Scientist: The target is a DUF6455 domain-containing protein from Paracoccaceae: MIGYVEAPMAWGLTRGMARVLDVNLTDAVVDGWMSREELAELVDRCQACDRAGDCVPWLGKTARAEALPAFCKNKSALEALRAV

The starting minibinder is: SEKIFRKLKRALKRALKHAGKDESMIFFFKIVKKRVERLLKKMKGDDSKGVKDVLKKLLRILDKAKSSGKGMKHEDAKKFLEEMIKILDEYLQ

Predicted complex (target, then binder):
């Protein structure tokens, strides 16, 4: 699993997008809805993503939203977690 | 077991509010299916038969939802969610 030390920006962006959706990634893992490996996959997608130039400004101006922008590679996965 | 089923029901009801989001619904059904499969793996012995029967019924619906794949319509997703909620309600009464 990629930790904060290895990918601090990717973790920050992943948690930021989750926060805007009111999704707690730690609780999803602890409650058994997501494995640690599946969480790492979300972060890996952010690490490989070159859209931080779109992501960072959006997070800076958005406290809460019902949906993530179409450019986000984690959009469908994070939006699904809103129910859990 | 009752606590787990109430949490599952809550998740299904919350997903019902978002049933118009095609790709997120596919991921949601995947999440629920994996959860049901993990719970079934933990179920042992005869004293868990009623809970096991509920989980197997849910899994059959989740398998149908997976088979729909990218072609799943809003109406199909809603139907799957409502069927699963009904199964849980029958147990939780």
């Amino acid at each position: 699993m990629i930790g904060y030390v290895e990918a601090p920006m990717a973790w920050g962006l992943t948690r930021g997008m989750a926060r805007v959706l009111d999704v707690n990634l730690t609780d999803a893992v602890v409650d058994g809805w997501m494995s640690r490996e599946e969480l790492a996959e979300l972060v890996d997608r952010c690490q490989a993503c070159d859209r931080a130039g779109d992501c960072v400004p959006w997070l800076g101006k958005t406290a809460r939203a019902e949906a993530l922008p179409a450019f986000c590679k984690n959009k469908s996965a994070l939006e699904a977690l809103r129910a859990v | 077991s009752e606590k787990i089923f109430r949490k599952l029901k809550r998740a299904l009801k919350r997903a019902l509010k978002h049933a118009g989001k095609d790709e997120s619904m596919i991921f949601f059904f995947k999440i629920v299916k994996k959860r049901v499969e993990r719970l079934l793996k933990k179920m042992k012995g005869d004293d868990s038969k009623g809970v096991k029967d509920v989980l197997k019924k849910l899994l059959r619906i989740l398998d149908k939802a997976k088979s729909s794949g990218k072609g799943m319509k809003h109406e199909d997703a809603k139907k799957f969610l409502e069927e699963m909620i009904k199964i849980l309600d029958e147990y939780l009464q």

Where do they meet?

Colleague: The binder's first two helices cover target Trp33 and the target's stretch from Ser76 to Val84. Binder Leu8, Ala11, Ile31 and Arg35 surround the tryptophan, while binder Arg14, Ser24, Phe27 and Phe28 lie along that stretch. All structures and outcomes here come from computation, not from laboratory measurement.

Scientist: What happens when the binder takes His18Arg, Arg35Pro and Lys42Glu?

Colleague: That variant ranks lower than the start. Arg18 adds a salt bridge to target Glu66 but sits near the like-charged target Arg82. Pro35 still touches target Trp33, loses arginine's hydrogen bond to the target's Asp31 backbone, and may strain its helix. Position 42 has no lasting contact either way.

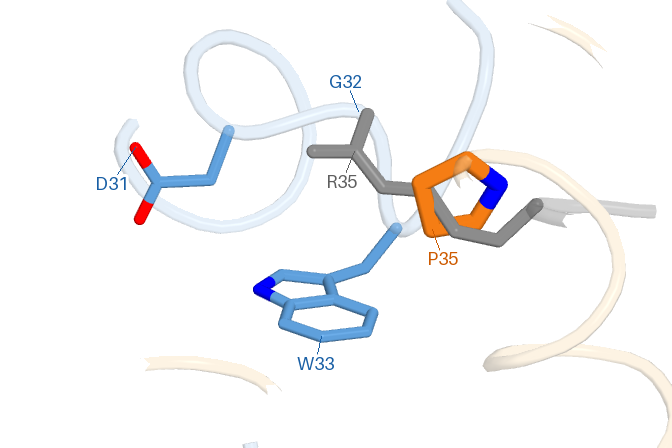
Arg35Pro beside target Asp31, Gly32 and Trp33, with the old side chain gray, the new one orange and target residues blue. Throughout, dashed lines are the polar contacts of just the one model drawn; the description keeps to bonds found in a majority of the models.

Scientist: And Arg14Lys, Glu23Ala and Ile31Lys?

Colleague: They rank far lower, and the binder cannot be placed reliably. Originally, Arg14 and Glu23 hydrogen-bond to the target, and Ile31 rests against target Trp33 and Leu81. Burying a charge there is plausibly costly, though any of the changes could contribute.

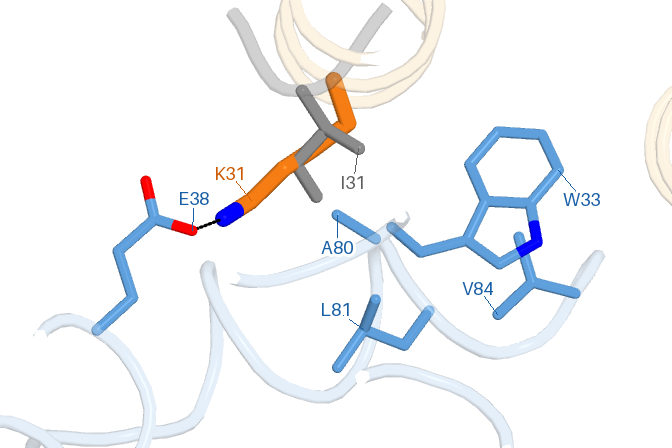
Ile31Lys among target Trp33, Glu38, Ala80 and Leu81.

Scientist: What about Arg35Asn alone?

Colleague: It is predicted to bind far more weakly. Asparagine touches target Trp33 and hydrogen-bonds to its backbone, but gives up arginine's contacts with target Asp31 and Gly32. A short polar group may be a poor neighbor for that ring.

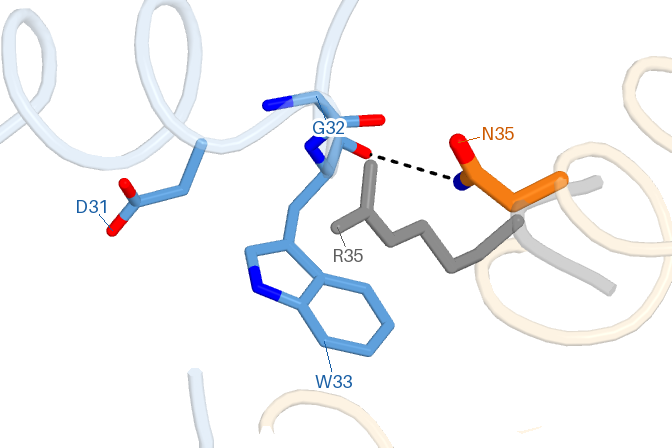
Arg35Asn beside target Asp31, Gly32 and Trp33.

Scientist: How do Arg10Tyr and Phe28Leu fare?

Colleague: The pair ranks much lower, with no dependable binding arrangement. Arg10 only grazes target Val84 in the start, whereas Phe28 lies against target Ala83. Losing the ring is a possible cause.

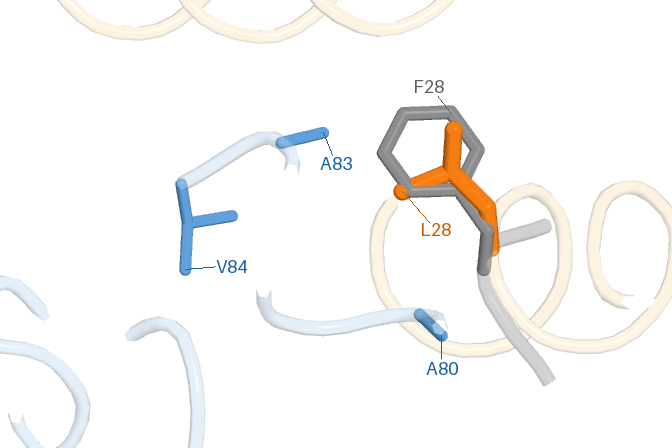
Phe28Leu near target Ala80, Ala83 and Val84.

Scientist: Leu8Phe, Arg35Thr and Arg38Val?

Colleague: Predicted binding is far weaker, and the placement is uncertain. Leu8 originally touches target Trp33, while the arginines hydrogen-bond to the target backbone at Asp31 and Gly32. Threonine and valine lack their reach and generally suit helices less well.

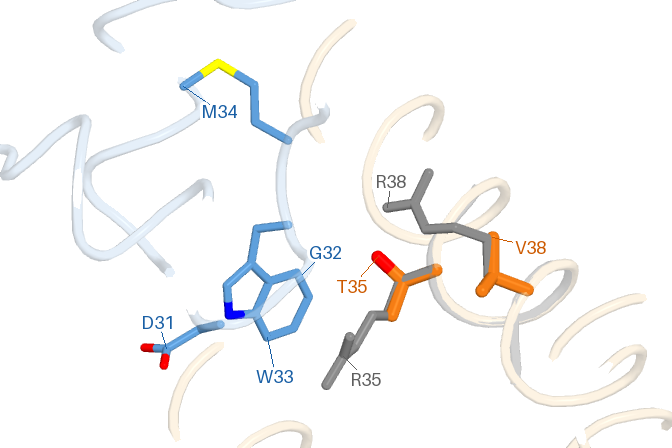
Arg35Thr and Arg38Val, overlaid on the earlier design's pose, by target Asp31 to Met34.

Scientist: What do Glu23Leu and Ile31Gly do?

Colleague: They rank far lower, without a trustworthy model of the complex. Leucine cannot make Glu23's hydrogen bond to target Ser76. Glycine removes the side chain that meets target Trp33 and Leu81, and may also loosen the helix.

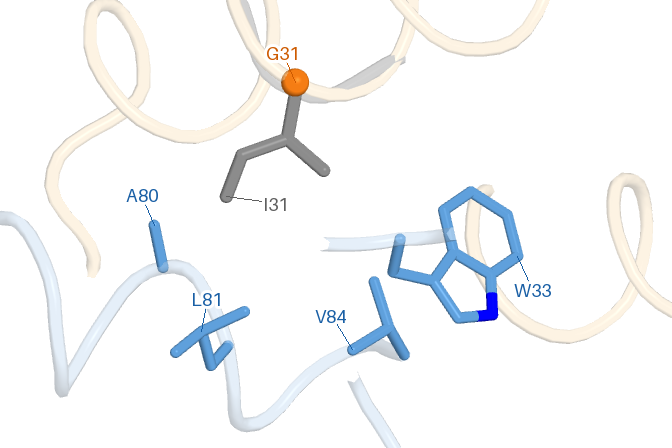
Ile31Gly, overlaid on the earlier design's pose, with target Trp33, Ala80 and Leu81.

Scientist: And Ser24Glu with Phe28Leu?

Colleague: That variant ranks much lower. Glu24 gains a salt bridge to target Arg82 but puts a negative charge near target Glu79, where serine is neutral. Leu28 only skims target Ala80 and Ala83. Repulsion and thinner packing may outweigh the new polar contacts.

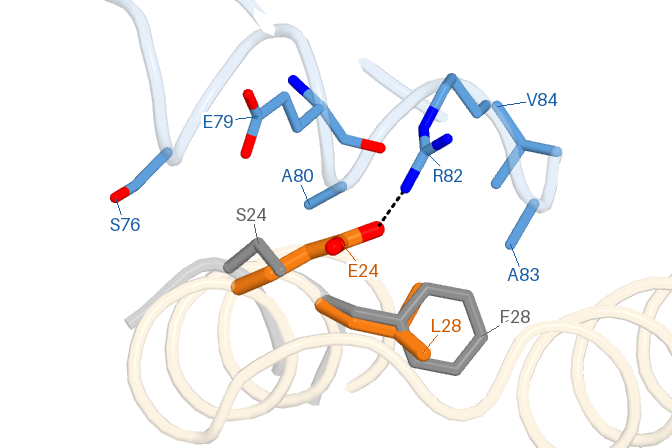
Ser24Glu and Phe28Leu facing target Glu79, Ala80, Arg82 and Ala83.

Scientist: Arg10Asn with Arg35Ser?

Colleague: Binding is predicted to be far weaker, and the binder sits differently. Asn10 loses the light touch on target Val84. Ser35 meets target Trp33 without arginine's hold on target Asp31 and Gly32, which fits the idea that short polar residues are unsuitable here.

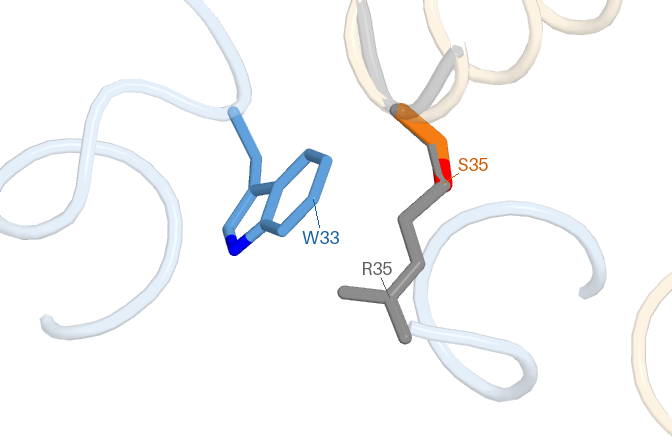
Arg35Ser at target Trp33, with the old binder overlaid on the new pose.

Scientist: What about Leu8Trp, Ala11Met and Lys34Arg?

Colleague: They rank far lower. Trp8 stays on target Trp33, Arg34 keeps the salt bridge to target Glu38, and Met11 extends to target Ala83 and Val84. However, binder Arg14 loses its hydrogen bond to the target's Arg82 backbone, so the added bulk may displace the helix.

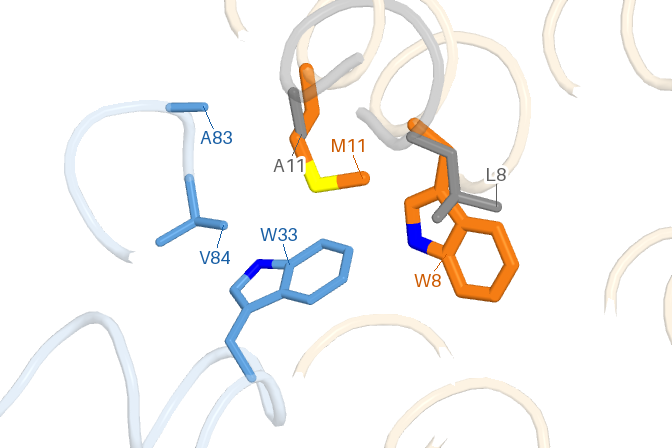
Ala11Met and Leu8Trp near target Trp33, Ala83 and Val84.

Scientist: And His18Arg with Phe27Ala?

Colleague: This variant ranks higher and replaces the start as the working design. Arg18 pairs with target Glu66, despite lying near target Arg82. Ala27 keeps contact with target Ser76 but not Ala77. Binder Ile31 now reaches target Ala80, and binder Arg38 forms a salt bridge with target Glu38. Removing the ring may let the helix settle, but neither change is tested alone.

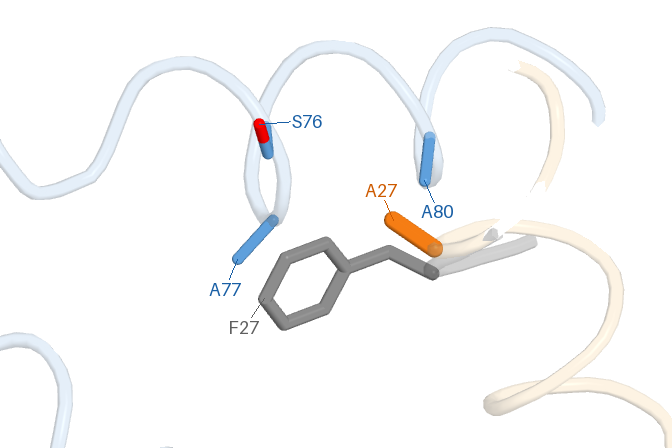
Phe27Ala opposite target Ser76, Ala77 and Ala80.

Scientist: From there, what do Leu8Met, Arg14Met and Ile31Phe give?

Colleague: A far lower ranking and no reliable placement. Methionine cannot reproduce Arg14's side-chain hydrogen bonding, and phenylalanine may be too large for Ile31's space among target Trp33, Ala80 and Leu81.

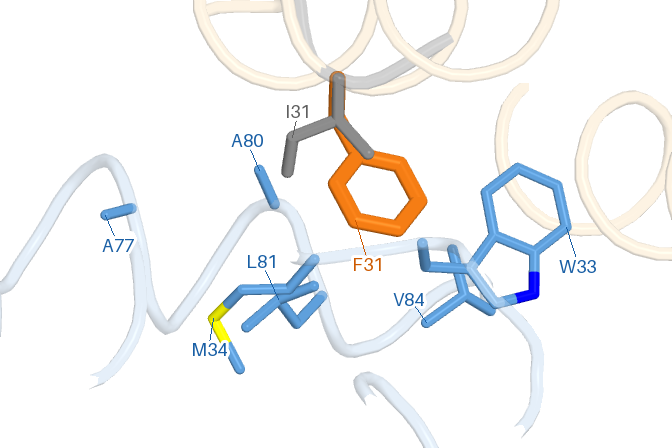
Ile31Phe, overlaid on the earlier design's pose, among target Trp33, Ala80 and Leu81.

Scientist: How about Lys21Ile?

Colleague: It is predicted to bind more tightly and joins the working design. Neither residue at this loop position touches the target steadily. Binder Phe28 gains contact with target Ala80, and binder Arg18 stops resting against target Arg82, but these shifts do not clearly explain the gain.

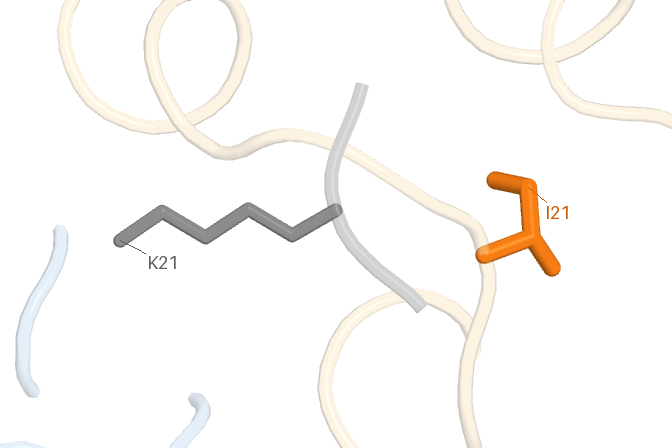
Lys21Ile, with the old binder overlaid on the new pose and no target residue close enough to draw.

Scientist: Leu8Ile, Ser24Val and Arg35Ala?

Colleague: Together they rank higher, and all carry forward. Val24 lies against target Glu79 and Ala80, where serine meets Ser76 and Glu79. Ile8 only brushes target Trp33, while Ala35 keeps that contact without arginine's backbone hydrogen bonds. Those bonds are therefore dispensable in this setting. Small nonpolar side chains may suit both patches, though no single change can take the credit.

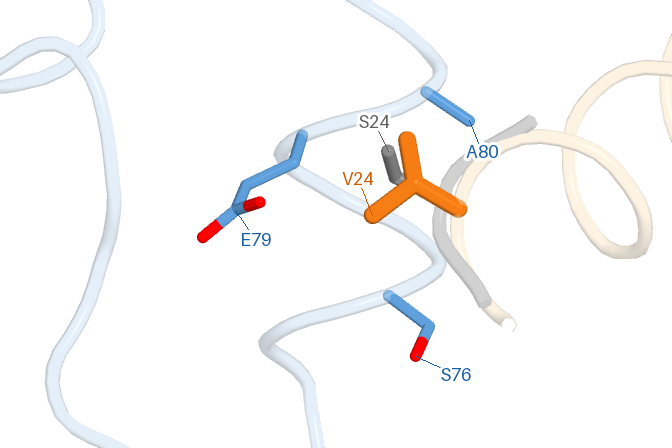
Ser24Val beside target Ser76, Glu79 and Ala80.

Scientist: What does Lys73Ser do?

Colleague: The ranking is about the same, so the working design keeps lysine. Neither side chain makes a lasting target contact from this loop.

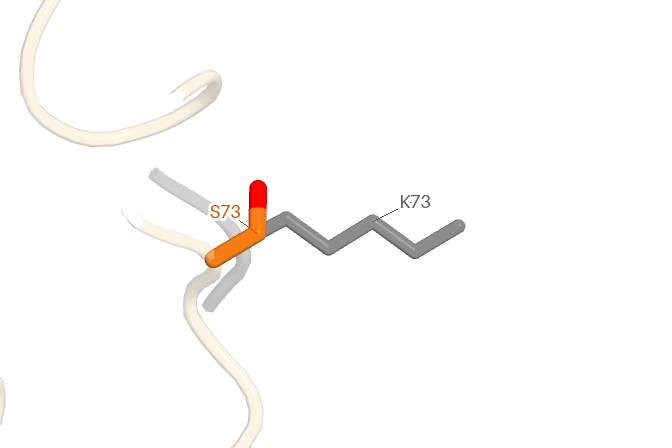
Lys73Ser, with no target residue close enough to draw.

Scientist: And Glu23Pro, Phe28Leu and Lys78Arg?

Colleague: They are predicted to bind much more weakly. Position 23 still grazes target Ser76, Leu28 still meets target Ala83, and position 78 stays off the interface. Binder Ala11 loses contact with target Trp33, hinting at a shifted fit whose source is unclear.

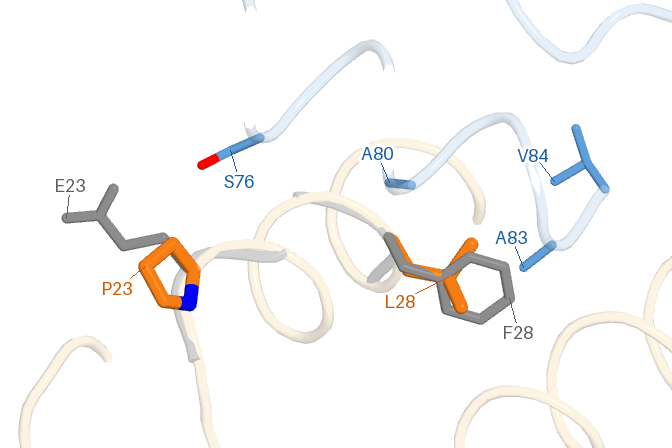
Phe28Leu and Glu23Pro with target Ser76, Ala80, Ala83 and Val84.

Scientist: Ile4Pro?

Colleague: It ranks roughly level and is not kept. Neither residue engages the target steadily, and proline may be tolerated so near the start of a helix.

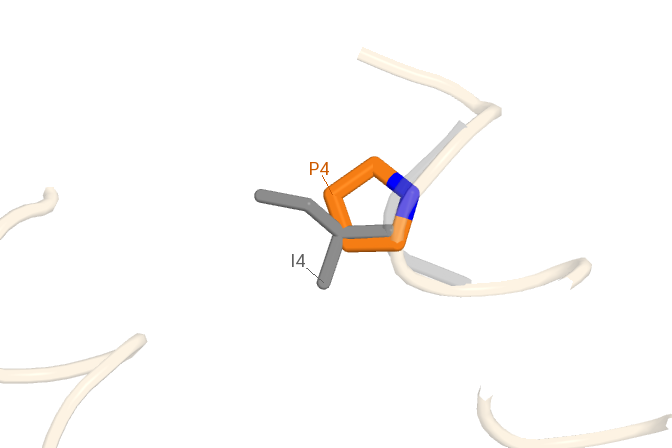
Ile4Pro, with no target residue near enough to show.

Scientist: What about Ile8Pro with Ala11Leu?

Colleague: That variant ranks far lower. Pro8 touches target Trp33 more fully and Leu11 adds target Ala83. Yet binder Arg14 loses that same alanine, and binder Arg38 loses its hydrogen bond to the target's Trp33 backbone. Crowding at position 11 or a proline deeper in the helix could be responsible.

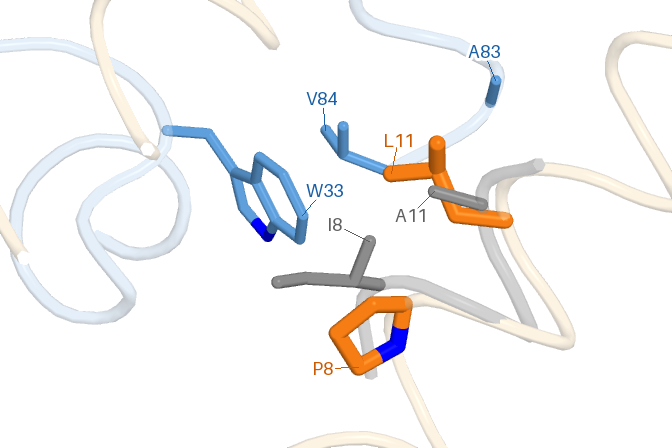
Ala11Leu and Ile8Pro near target Trp33, Ala83 and Val84.

Scientist: And Phe28Leu with Lys44Arg?

Colleague: Predicted binding is far weaker. Leu28 touches target Ala83 as phenylalanine does, and position 44 has no stable contact before or after, so the contacts do not explain the drop. Every variant containing Phe28Leu falls sharply, suggesting that the broad ring matters, although that change never appears alone.

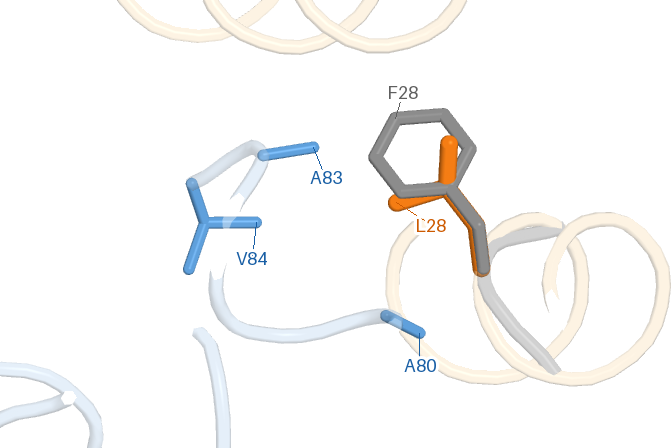
Phe28Leu beside target Ala80, Ala83 and Val84.

Scientist: Which design comes out best overall?

Colleague: The one carrying Leu8Ile, His18Arg, Lys21Ile, Ser24Val, Phe27Ala and Arg35Ala. It ranks far higher than the start, and its interface is predicted with confidence. Its sequence is: SEKIFRKIKRALKRALKRAGIDEVMIAFFKIVKKAVERLLKKMKGDDSKGVKDVLKKLLRILDKAKSSGKGMKHEDAKKFLEEMIKILDEYLQ

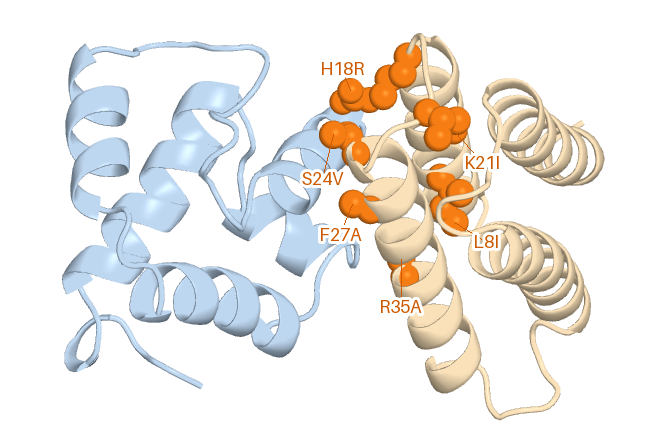
The final complex, with the target pale blue, the binder pale orange and side chains that differ from the start as orange spheres.

Scientist: So what does this target want from a binder?

Colleague: The predictions favor a compact nonpolar face. Binder Ile31 fits among target Trp33, Ala80 and Leu81, while binder Ala11 and Ala35 flank the tryptophan. Along the target's helix, they favor binder Val24 against Glu79 and Ala80, a small Ala27 against Ser76, and an aromatic Phe28 against Ala83.

Around that face, they favor long, positively charged side chains. Binder Arg14 hydrogen-bonds to the target backbone at Arg82 and Val84. Binder Arg38 does so at Gly32 and Trp33 and also pairs with target Glu38, while binder Lys7 pairs with target Asp31. Isoleucine at binder position 21 helps for reasons that remain unclear.

On the binder, the predictions argue against bulk at position 11, leucine at 28, short polar residues at 35, an acid at 24, and lysine, glycine or phenylalanine at 31. Most of these warnings come from combined changes, with only Arg35Asn isolated, so they are best treated as tendencies.